Designing a minibinder for a head-tail adaptor protein

The starting design is a 94-residue minibinder that sets three helices against a mostly helical patch near the N-terminus of its target, a head-tail adaptor protein.

Target sequence: MILPAQRRQARLAIHRLGASCTIKEPTGETVNGYGKKDGSESWSGVADEKVVRTYTRSSAPAQARLSGGRYRTESPVLVFRDDSAIEEGFRVEYPDGRVYEVDALTPYPSHLEGTTTVVN

Starting design: NMLKIHNEQFDEILEENKDKMTPEDIKEFLSIDSGYVEVLEEWEKELKKSGGKGPTKKMEKLMKKQDKLDDKLFDLLDRVEERYNKKIEELENQ

Predicted complex (target, then binder):
């Protein structure tokens, strides 16, 4: 069980360090006549939230780093409020134009952390 | 201990923002501060009463009350910053 001050402290940190982002959900997948994705997807904004972008070596895929040592992931771990609208498979659009898709969310008592893939 | 941490944090927030705040903003900030103190006091009381078991229904209500206080605090800080940024923008455009 988390203490009230710890929840607020995490939210204050996210508010101060985060950028104002748009959280987007997929609104549908287009499939061709063979049941495969045709690469046409649509996205709908569900929330505007402060989101922290962090970069650690542990956020890089292990296989990508082993495949020659030249691969550099720029996929951040994103930090969300504990009550964020984010879900796995949603996208986060940053004010600088970067878009990240959340691959996995890890809930912590005070916040959520998401590993991502850069959409571009 | 939690009240001390709260007071230190709120003193810091006020010091960082007071030059951008109107008297009405400061009054609202202090009202929000008092709301947090109530939550912390009731939380400690419920924690002792429950013997550390939780979360009780009372604790869940206190968490929701904190959520509303958080929203009020961040709305206030955003309004203060936005008003300040607009003022700077106007001076640069004169």
């Amino acid at each position: 069980m988390i203490l009230p001050a710890q929840r607020r402290q995490a939210r204050l940190a996210i508010h101060r360090l985060g950028a104002s982002c748009t959280i987007k959900e997929p609104t549908g997948e287009t499939v061709n006549g063979y049941g495969k994705k045709d690469g046409s997807e649509s996205w709908s904004g569900v929330a505007d939230e402060k989101v922290v972008r962090t970069y650690t070596r542990s956020s890089a895929p292990a296989q990508a780093r082993l495949s020659g040592g030249r691969y550099r992931t720029e996929s951040p771990v994103l930090v969300f409020r504990d009550d964020s609208a984010i879900e796995e498979g949603f996208r986060v659009e940053y004010p600088d134009g970067r878009v990240y898709e959340v691959d996995a969310l890890t809930p912590y008592p005070s916040h959520l952390e998401g590993t991502t893939t850069v959409v571009n | 201990n939690m009240l001390k941490i709260h007071n230190e944090q709120f003193d810091e927030i006020l010091e960082e923002n007071k030059d951008k705040m109107t008297p009405e903003d400061i009054k609202e900030f202090l009202s929000i501060d008092s709301g947090y103190v109530e939550v912390l006091e009731e939380w400690e009381k419920e924690l002792k009463k429950s013997g550390g078991k939780g979360p009780t229904k009372k604790m869940e209500k206190l968490m929701k009350k904190q959520d509303k206080l958080d929203d009020k605090l961040f709305d206030l800080l955003d309004r203060v910053e936005e008003r300040y940024n607009k003022k700077i923008e106007e001076l640069e455009n004169q």

Every structure and every change in binding described here is computed, not measured.

On binder helix 1, H6 and Q9 hydrogen-bond to target R8, Q9 and I13 touch target L12, and E16 pairs with target R16. Binder F10 and, from helix 2, Y36 also lie against that R8. Along helix 3, D67, D70 and D71 form salt bridges with target arginines, while F74 rests on target R11, L12 and H15.

Each trial makes swaps in the binder and is compared with the parent sequence, the best design up to that point.

Trial 1. What does L47M do in helix 2?

Prediction: The swap is expected to be harmless, but it is not kept. L47 only grazes target M1, and methionine finds no lasting contact, so little seems to depend on this peripheral side chain.

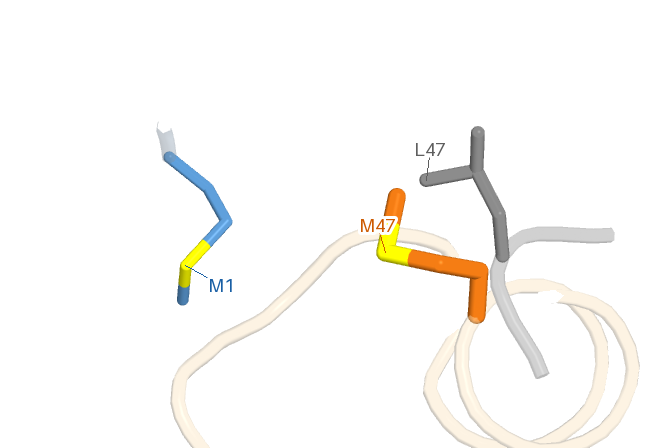
L47M beside target M1, with the old side chain in gray, the new one in orange and the target in blue. Here and below, any dashes link polar atoms that lie close in one sampled model; some don't hold up in repeat predictions, and the text doesn't count them.

Trial 2. How do F10Q in helix 1 and D78G in helix 3 fare together?

Prediction: Computed affinity falls. In the parent sequence, F10 lies against target R8 and D78 hydrogen-bonds to target H15. The variant cannot be placed reliably. Losing the ring, losing the hydrogen bond or loosening a helix with glycine could each contribute.

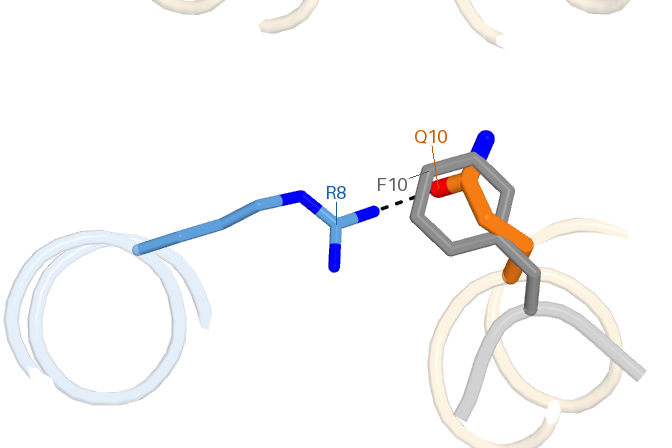
F10Q shown with target R8.

Trial 3. What follows from D70Y and F74Y in helix 3?

Prediction: Modelled binding is far weaker, with no dependable binding geometry. D70Y removes the charge that pairs with target R11, and F74Y adds a hydroxyl to the ring lying on target R11, L12 and H15. Lost attraction and crowding are both plausible causes.

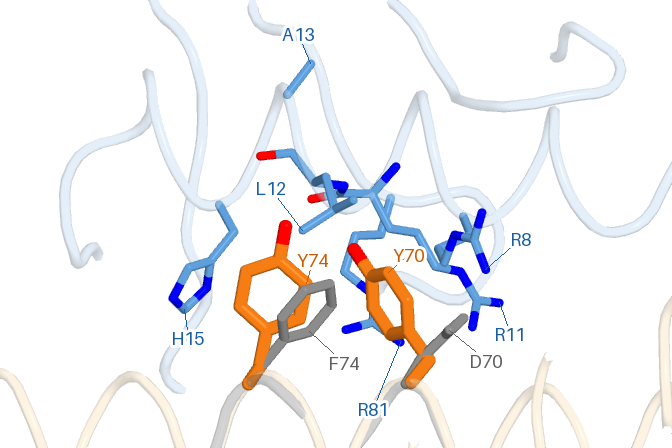
D70Y and F74Y laid onto the earlier design's pose, near target R8, R11, L12, H15 and R81.

Trial 4. Does G54V, in a binder loop, make a difference?

Prediction: Computed binding is unchanged, and the parent sequence stays. Valine rests against target M1, which glycine only brushes, but this added contact brings no evident benefit.

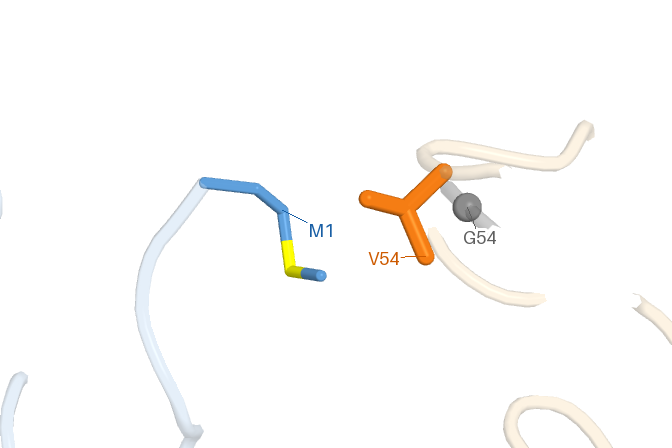
G54V shown with target M1.

Trial 5. What happens with Q9K in helix 1?

Prediction: This swap is predicted to be harmful. Binder Q9 hydrogen-bonds to target R8 and touches target L12, whereas the lysine variant's placement is uncertain. Lysine cannot accept a hydrogen bond from arginine and brings a like charge, which may explain the loss.

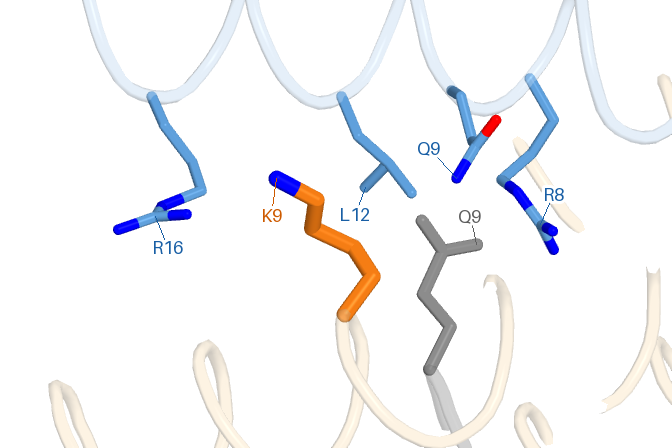
Binder swap Q9K with target R8, Q9, L12 and R16.

Trial 6. What comes of pairing I5L in helix 1 with Q66Y in helix 3?

Prediction: Modelled affinity rises, and both swaps enter the parent sequence. Position 5 has no lasting target contact with either side chain. Y66 gives up glutamine's hydrogen bond to the backbone of target P4 but lies against both L3 and P4.

Elsewhere, binder P55 meets target M1, D70 pairs with target R7, and E81 hydrogen-bonds to target H15, while W43 leaves target P4 and D67 loses its bridge to target R11. The broad tyrosine ring seems the likelier cause of the gain, though neither swap is tested alone.

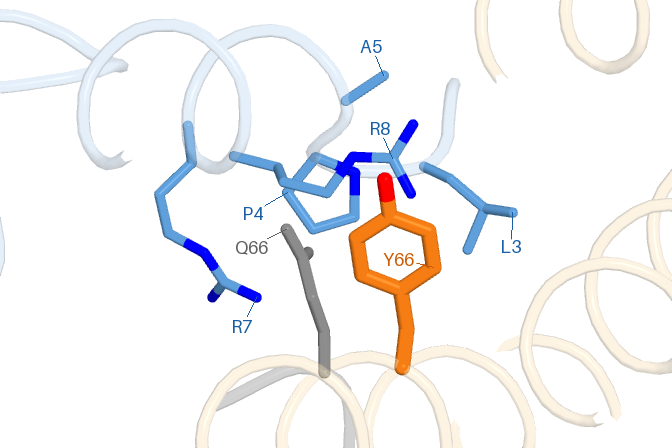
Q66Y among target L3, P4, A5, R7 and R8.

Trial 7. How does the binder respond to Q9R in helix 1 plus F74D in helix 3?

Prediction: Expected binding is greatly reduced, and no trustworthy pose emerges. Arginine replaces a hydrogen-bond partner of target R8 with a like charge, while aspartate removes the ring covering target R11, L12 and H15. Either change could be costly.

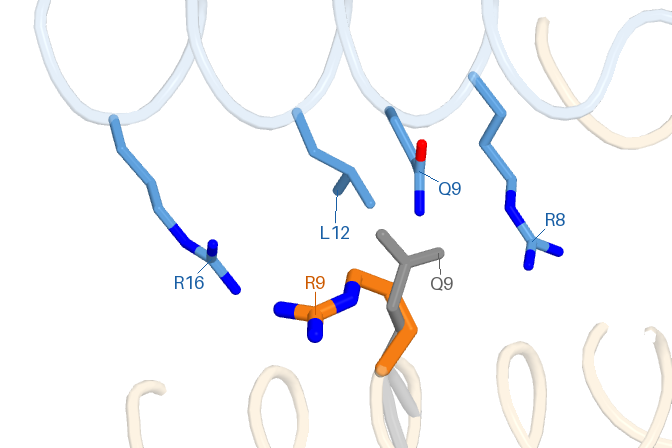
Binder swap Q9R laid onto the earlier design's pose, with target R8, Q9, L12 and R16.

Trial 8. What is the effect of E81F in helix 3?

Prediction: Computed affinity falls steeply. In the parent sequence, E81 hydrogen-bonds to target H15 and forms a salt bridge with target K50. Phenylalanine can do neither, and the variant has no reliable placement, suggesting that this spot needs a polar, probably acidic, group.

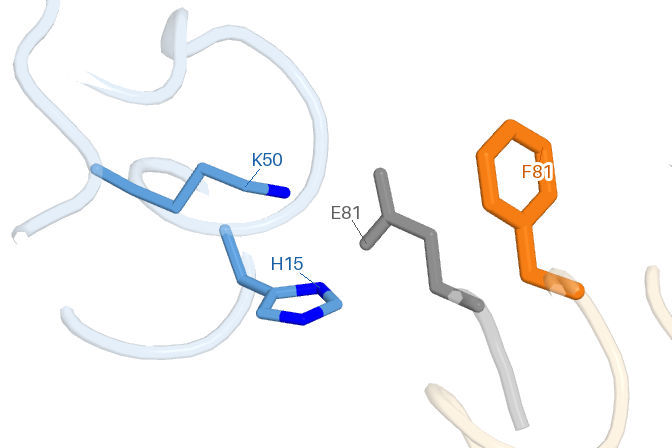
E81F with target H15 and K50.

Trial 9. Where do Y36F in helix 2 and D70P in helix 3 lead?

Prediction: The pair is predicted to be very harmful, leaving the pose in doubt. Beforehand, Y36 touches target R8 and D70 bridges to target R7 and R11. Proline removes that charge and tends to break helices, making it the stronger suspect, but the lost tyrosine hydroxyl may also matter.

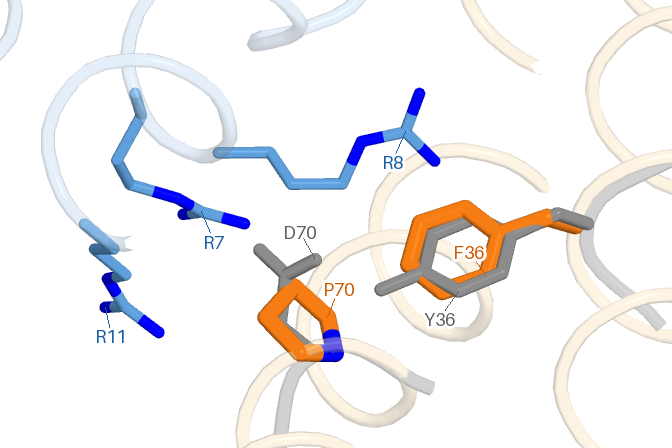
Y36F and D70P laid onto the earlier design's pose, with target R7, R8 and R11.

Trial 10. What does W43Y bring to helix 2?

Prediction: Modelled binding is stronger, and the swap is carried forward. Tryptophan spreads over target M1, I2 and L3. Tyrosine touches just M1 but also hydrogen-bonds to its backbone, while binder P55 loses contact with that residue. A well-placed hydroxyl may be worth more here than a larger ring.

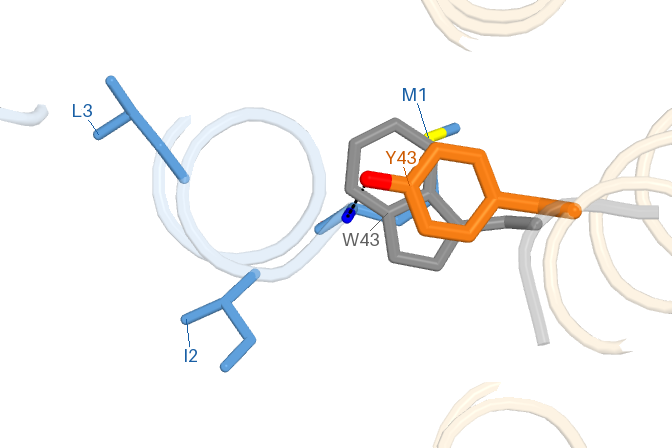
W43Y beside target M1, I2 and L3.

Trial 11. How does Q9L fare in helix 1?

Prediction: Expected affinity falls sharply, and the binder's position becomes uncertain. Leucine cannot reproduce glutamine's hydrogen bond to target R8. Because it is neutral, charge repulsion is unlikely to be the whole explanation for this position's sensitivity.

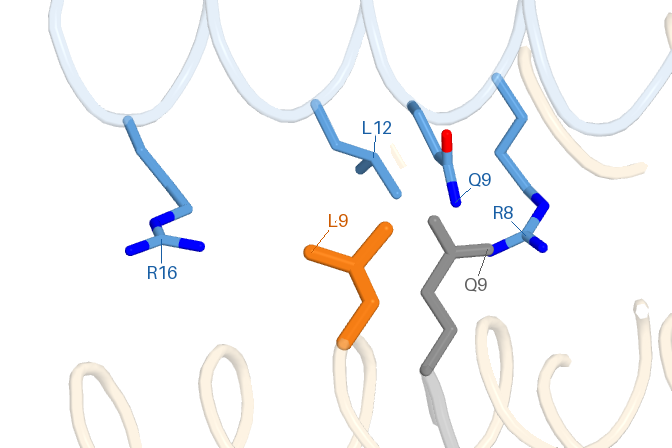
Binder swap Q9L with target R8, Q9, L12 and R16.

Trial 12. Does the loop swap P55M matter?

Prediction: It is predicted to be helpful, and M55 joins the parent sequence. Neither proline nor methionine holds a steady contact with the target here, so the contacts do not explain the gain.

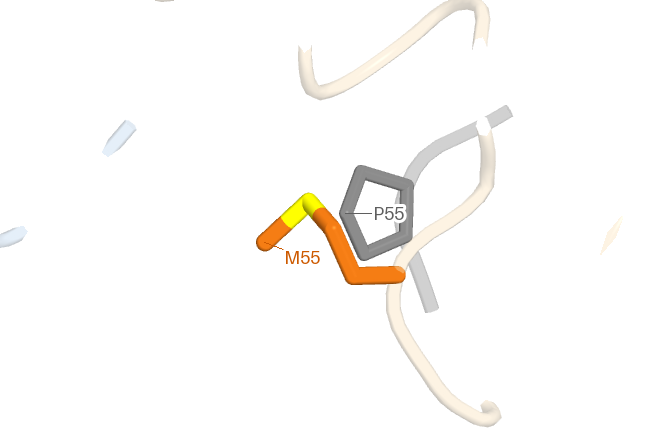
P55M, with no target residue close enough to be drawn.

Trial 13. What about G54K in the same loop?

Prediction: Computed binding is reduced, so glycine stays. Neither residue makes a lasting target contact, leaving the cause unclear. Valine is tolerated in an earlier parent sequence, so lysine's charge, facing an arginine-rich target, may matter more than the loss of glycine's flexibility.

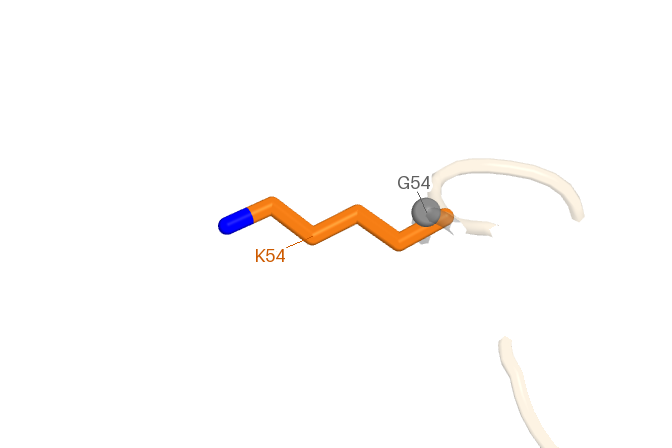
G54K, with no target residue near enough to appear.

Trial 14. What results from I13V in helix 1?

Prediction: Modelled binding is improved, and valine is kept. Both side chains rest against target L12. Valine is one carbon smaller and may fit more comfortably, though the contacts themselves show no difference.

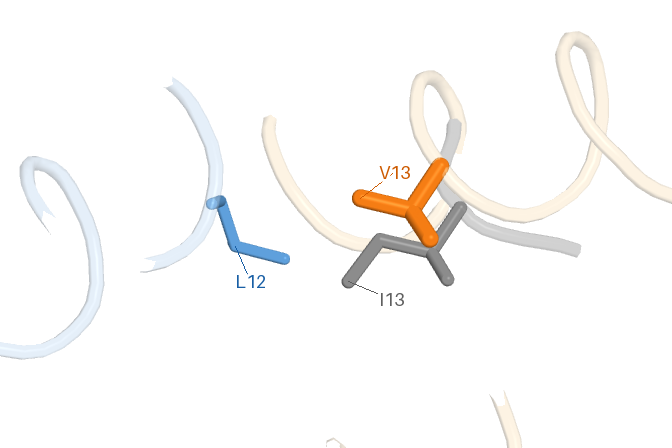
I13V shown with target L12.

Trial 15. How does L73I play out in helix 3?

Prediction: Expected binding is much weaker. Leucine only brushes target R8 and L12, and isoleucine loses even that, while binder H6 gains packing against target R8. Such small shifts hardly explain so large a loss. Isoleucine branches next to the backbone and might disturb the helix or its packing.

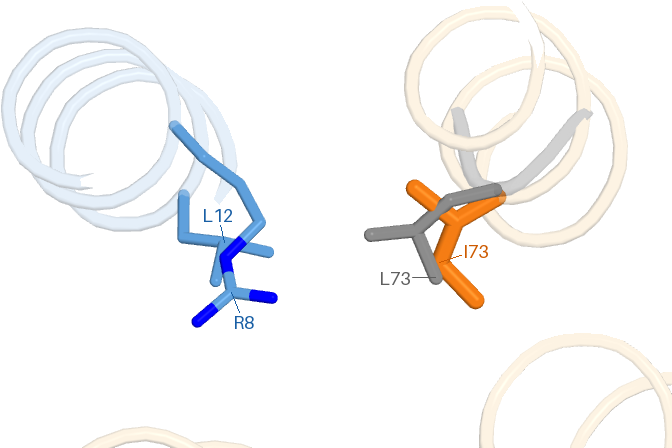
L73I with target R8 and L12.

Trial 16. What do Y66F and E81D do together in helix 3?

Prediction: The pair is predicted to be harmless, and the parent sequence stands. F66 loses tyrosine's hydrogen bond to target R8, but still lies on target P4, A5 and R8 and adds M1. D81 preserves glutamate's links to target H15 and K50. The ring and the acid appear to be what count, although opposing effects could cancel.

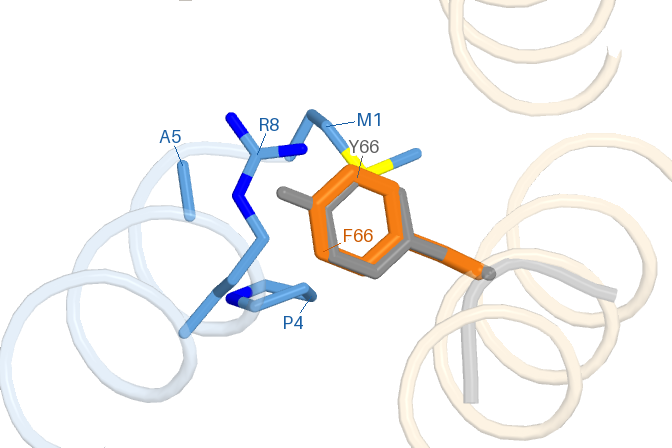
Y66F among target M1, P4, A5 and R8.

Trial 17. What happens with F74E in helix 3?

Prediction: Computed affinity falls a long way, and the variant has no convincing pose. Phenylalanine offers target R11, L12 and H15 a flat, nonpolar face. An acid might seem a good match for that arginine, but this single swap suggests that the ring's packing matters more.

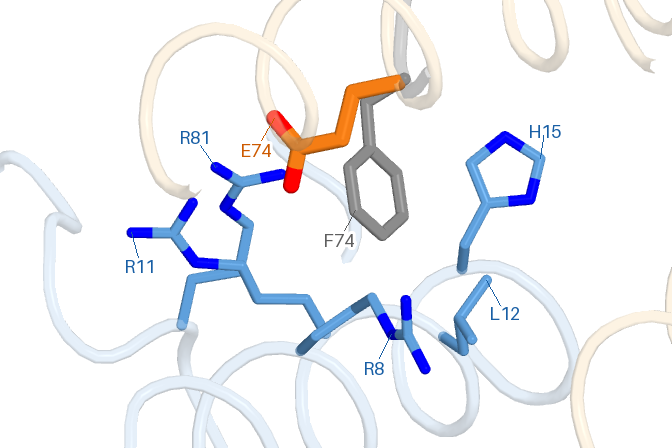
F74E laid onto the earlier design's pose, with target R8, R11, L12, H15 and R81.

Trial 18. What does Q9N change in helix 1?

Prediction: Modelled binding is greatly reduced. Glutamine hydrogen-bonds to target R8 and leans on target L12, whereas asparagine merely skims R8 and the target's own Q9. Binder D70 gains a salt bridge to target R7 without making up the loss. The same amide on a shorter side chain apparently cannot reach far enough.

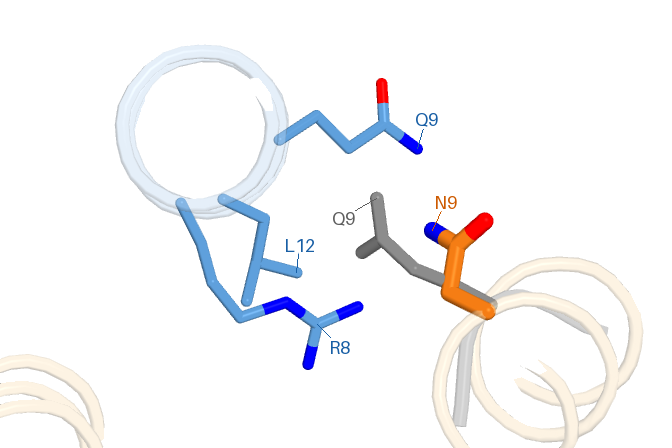
Binder swap Q9N with target R8, Q9 and L12.

Trial 19. How do F10S in helix 1 and L73P in helix 3 affect the design?

Prediction: Together they are predicted to be very harmful, and the complex cannot be modelled with confidence. Serine removes the ring lying against target R8, and proline replaces a leucine that grazes target R8 and L12. Lost packing, a distorted helix or both may be responsible.

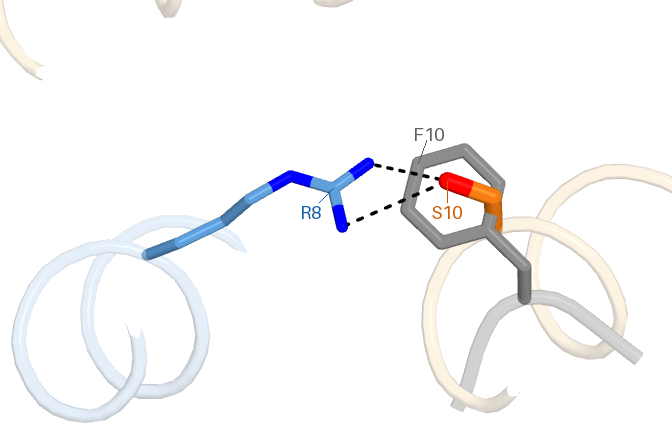
F10S shown with target R8.

The best design overall is the one from trial 14, carrying I5L, I13V, W43Y, P55M and Q66Y. Its predicted binding is far stronger than the starting design's, and its interface is modelled with confidence.

Final design: NMLKLHNEQFDEVLEENKDKMTPEDIKEFLSIDSGYVEVLEEYEKELKKSGGKGMTKKMEKLMKKYDKLDDKLFDLLDRVEERYNKKIEELENQ

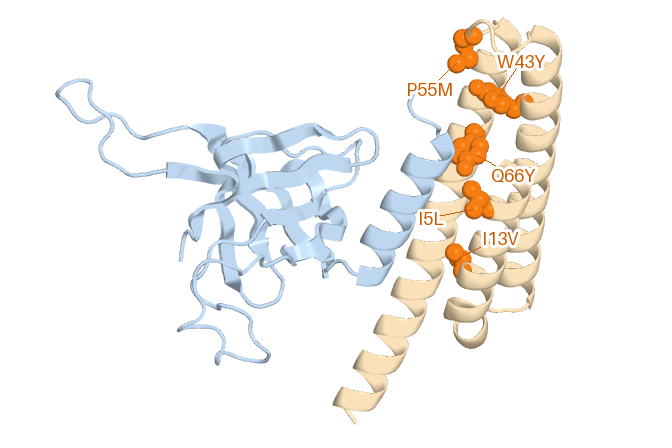
The whole final complex, with the target in pale blue, the binder in pale orange and side chains that differ from the start as orange spheres.

Against this target, the predictions favor a binder that surrounds target R8 with hydrogen-bond partners and aromatic rings, here H6, Q9, F10, Y36 and Y66. Binder position 9 appears to need both the amide and the length of glutamine. Position 66 suits an aromatic ring over target P4 and A5, with the hydroxyl seemingly optional. Around target L12, the favored side chains are nonpolar: phenylalanine at 74 and valine at 13.

Binder acids complete the modelled interface. E16 pairs with target R16, D67 with R7 and D70 with R11, while D78 and E81 hydrogen-bond to target H15. Position 81 also reaches target K50, with either glutamate or aspartate. Tyrosine at 43, methionine at 55 and leucine at 73 are favored too, although none is a main contact in the final complex.

The predictions argue against positive charge at binder positions 9 and 54, an acid in place of F74, and a nonpolar ring in place of E81. Proline in helix 3 also looks risky, though it is only tried alongside other swaps. Even conservative swaps deserve care, since Q9N and L73I each greatly weaken predicted binding.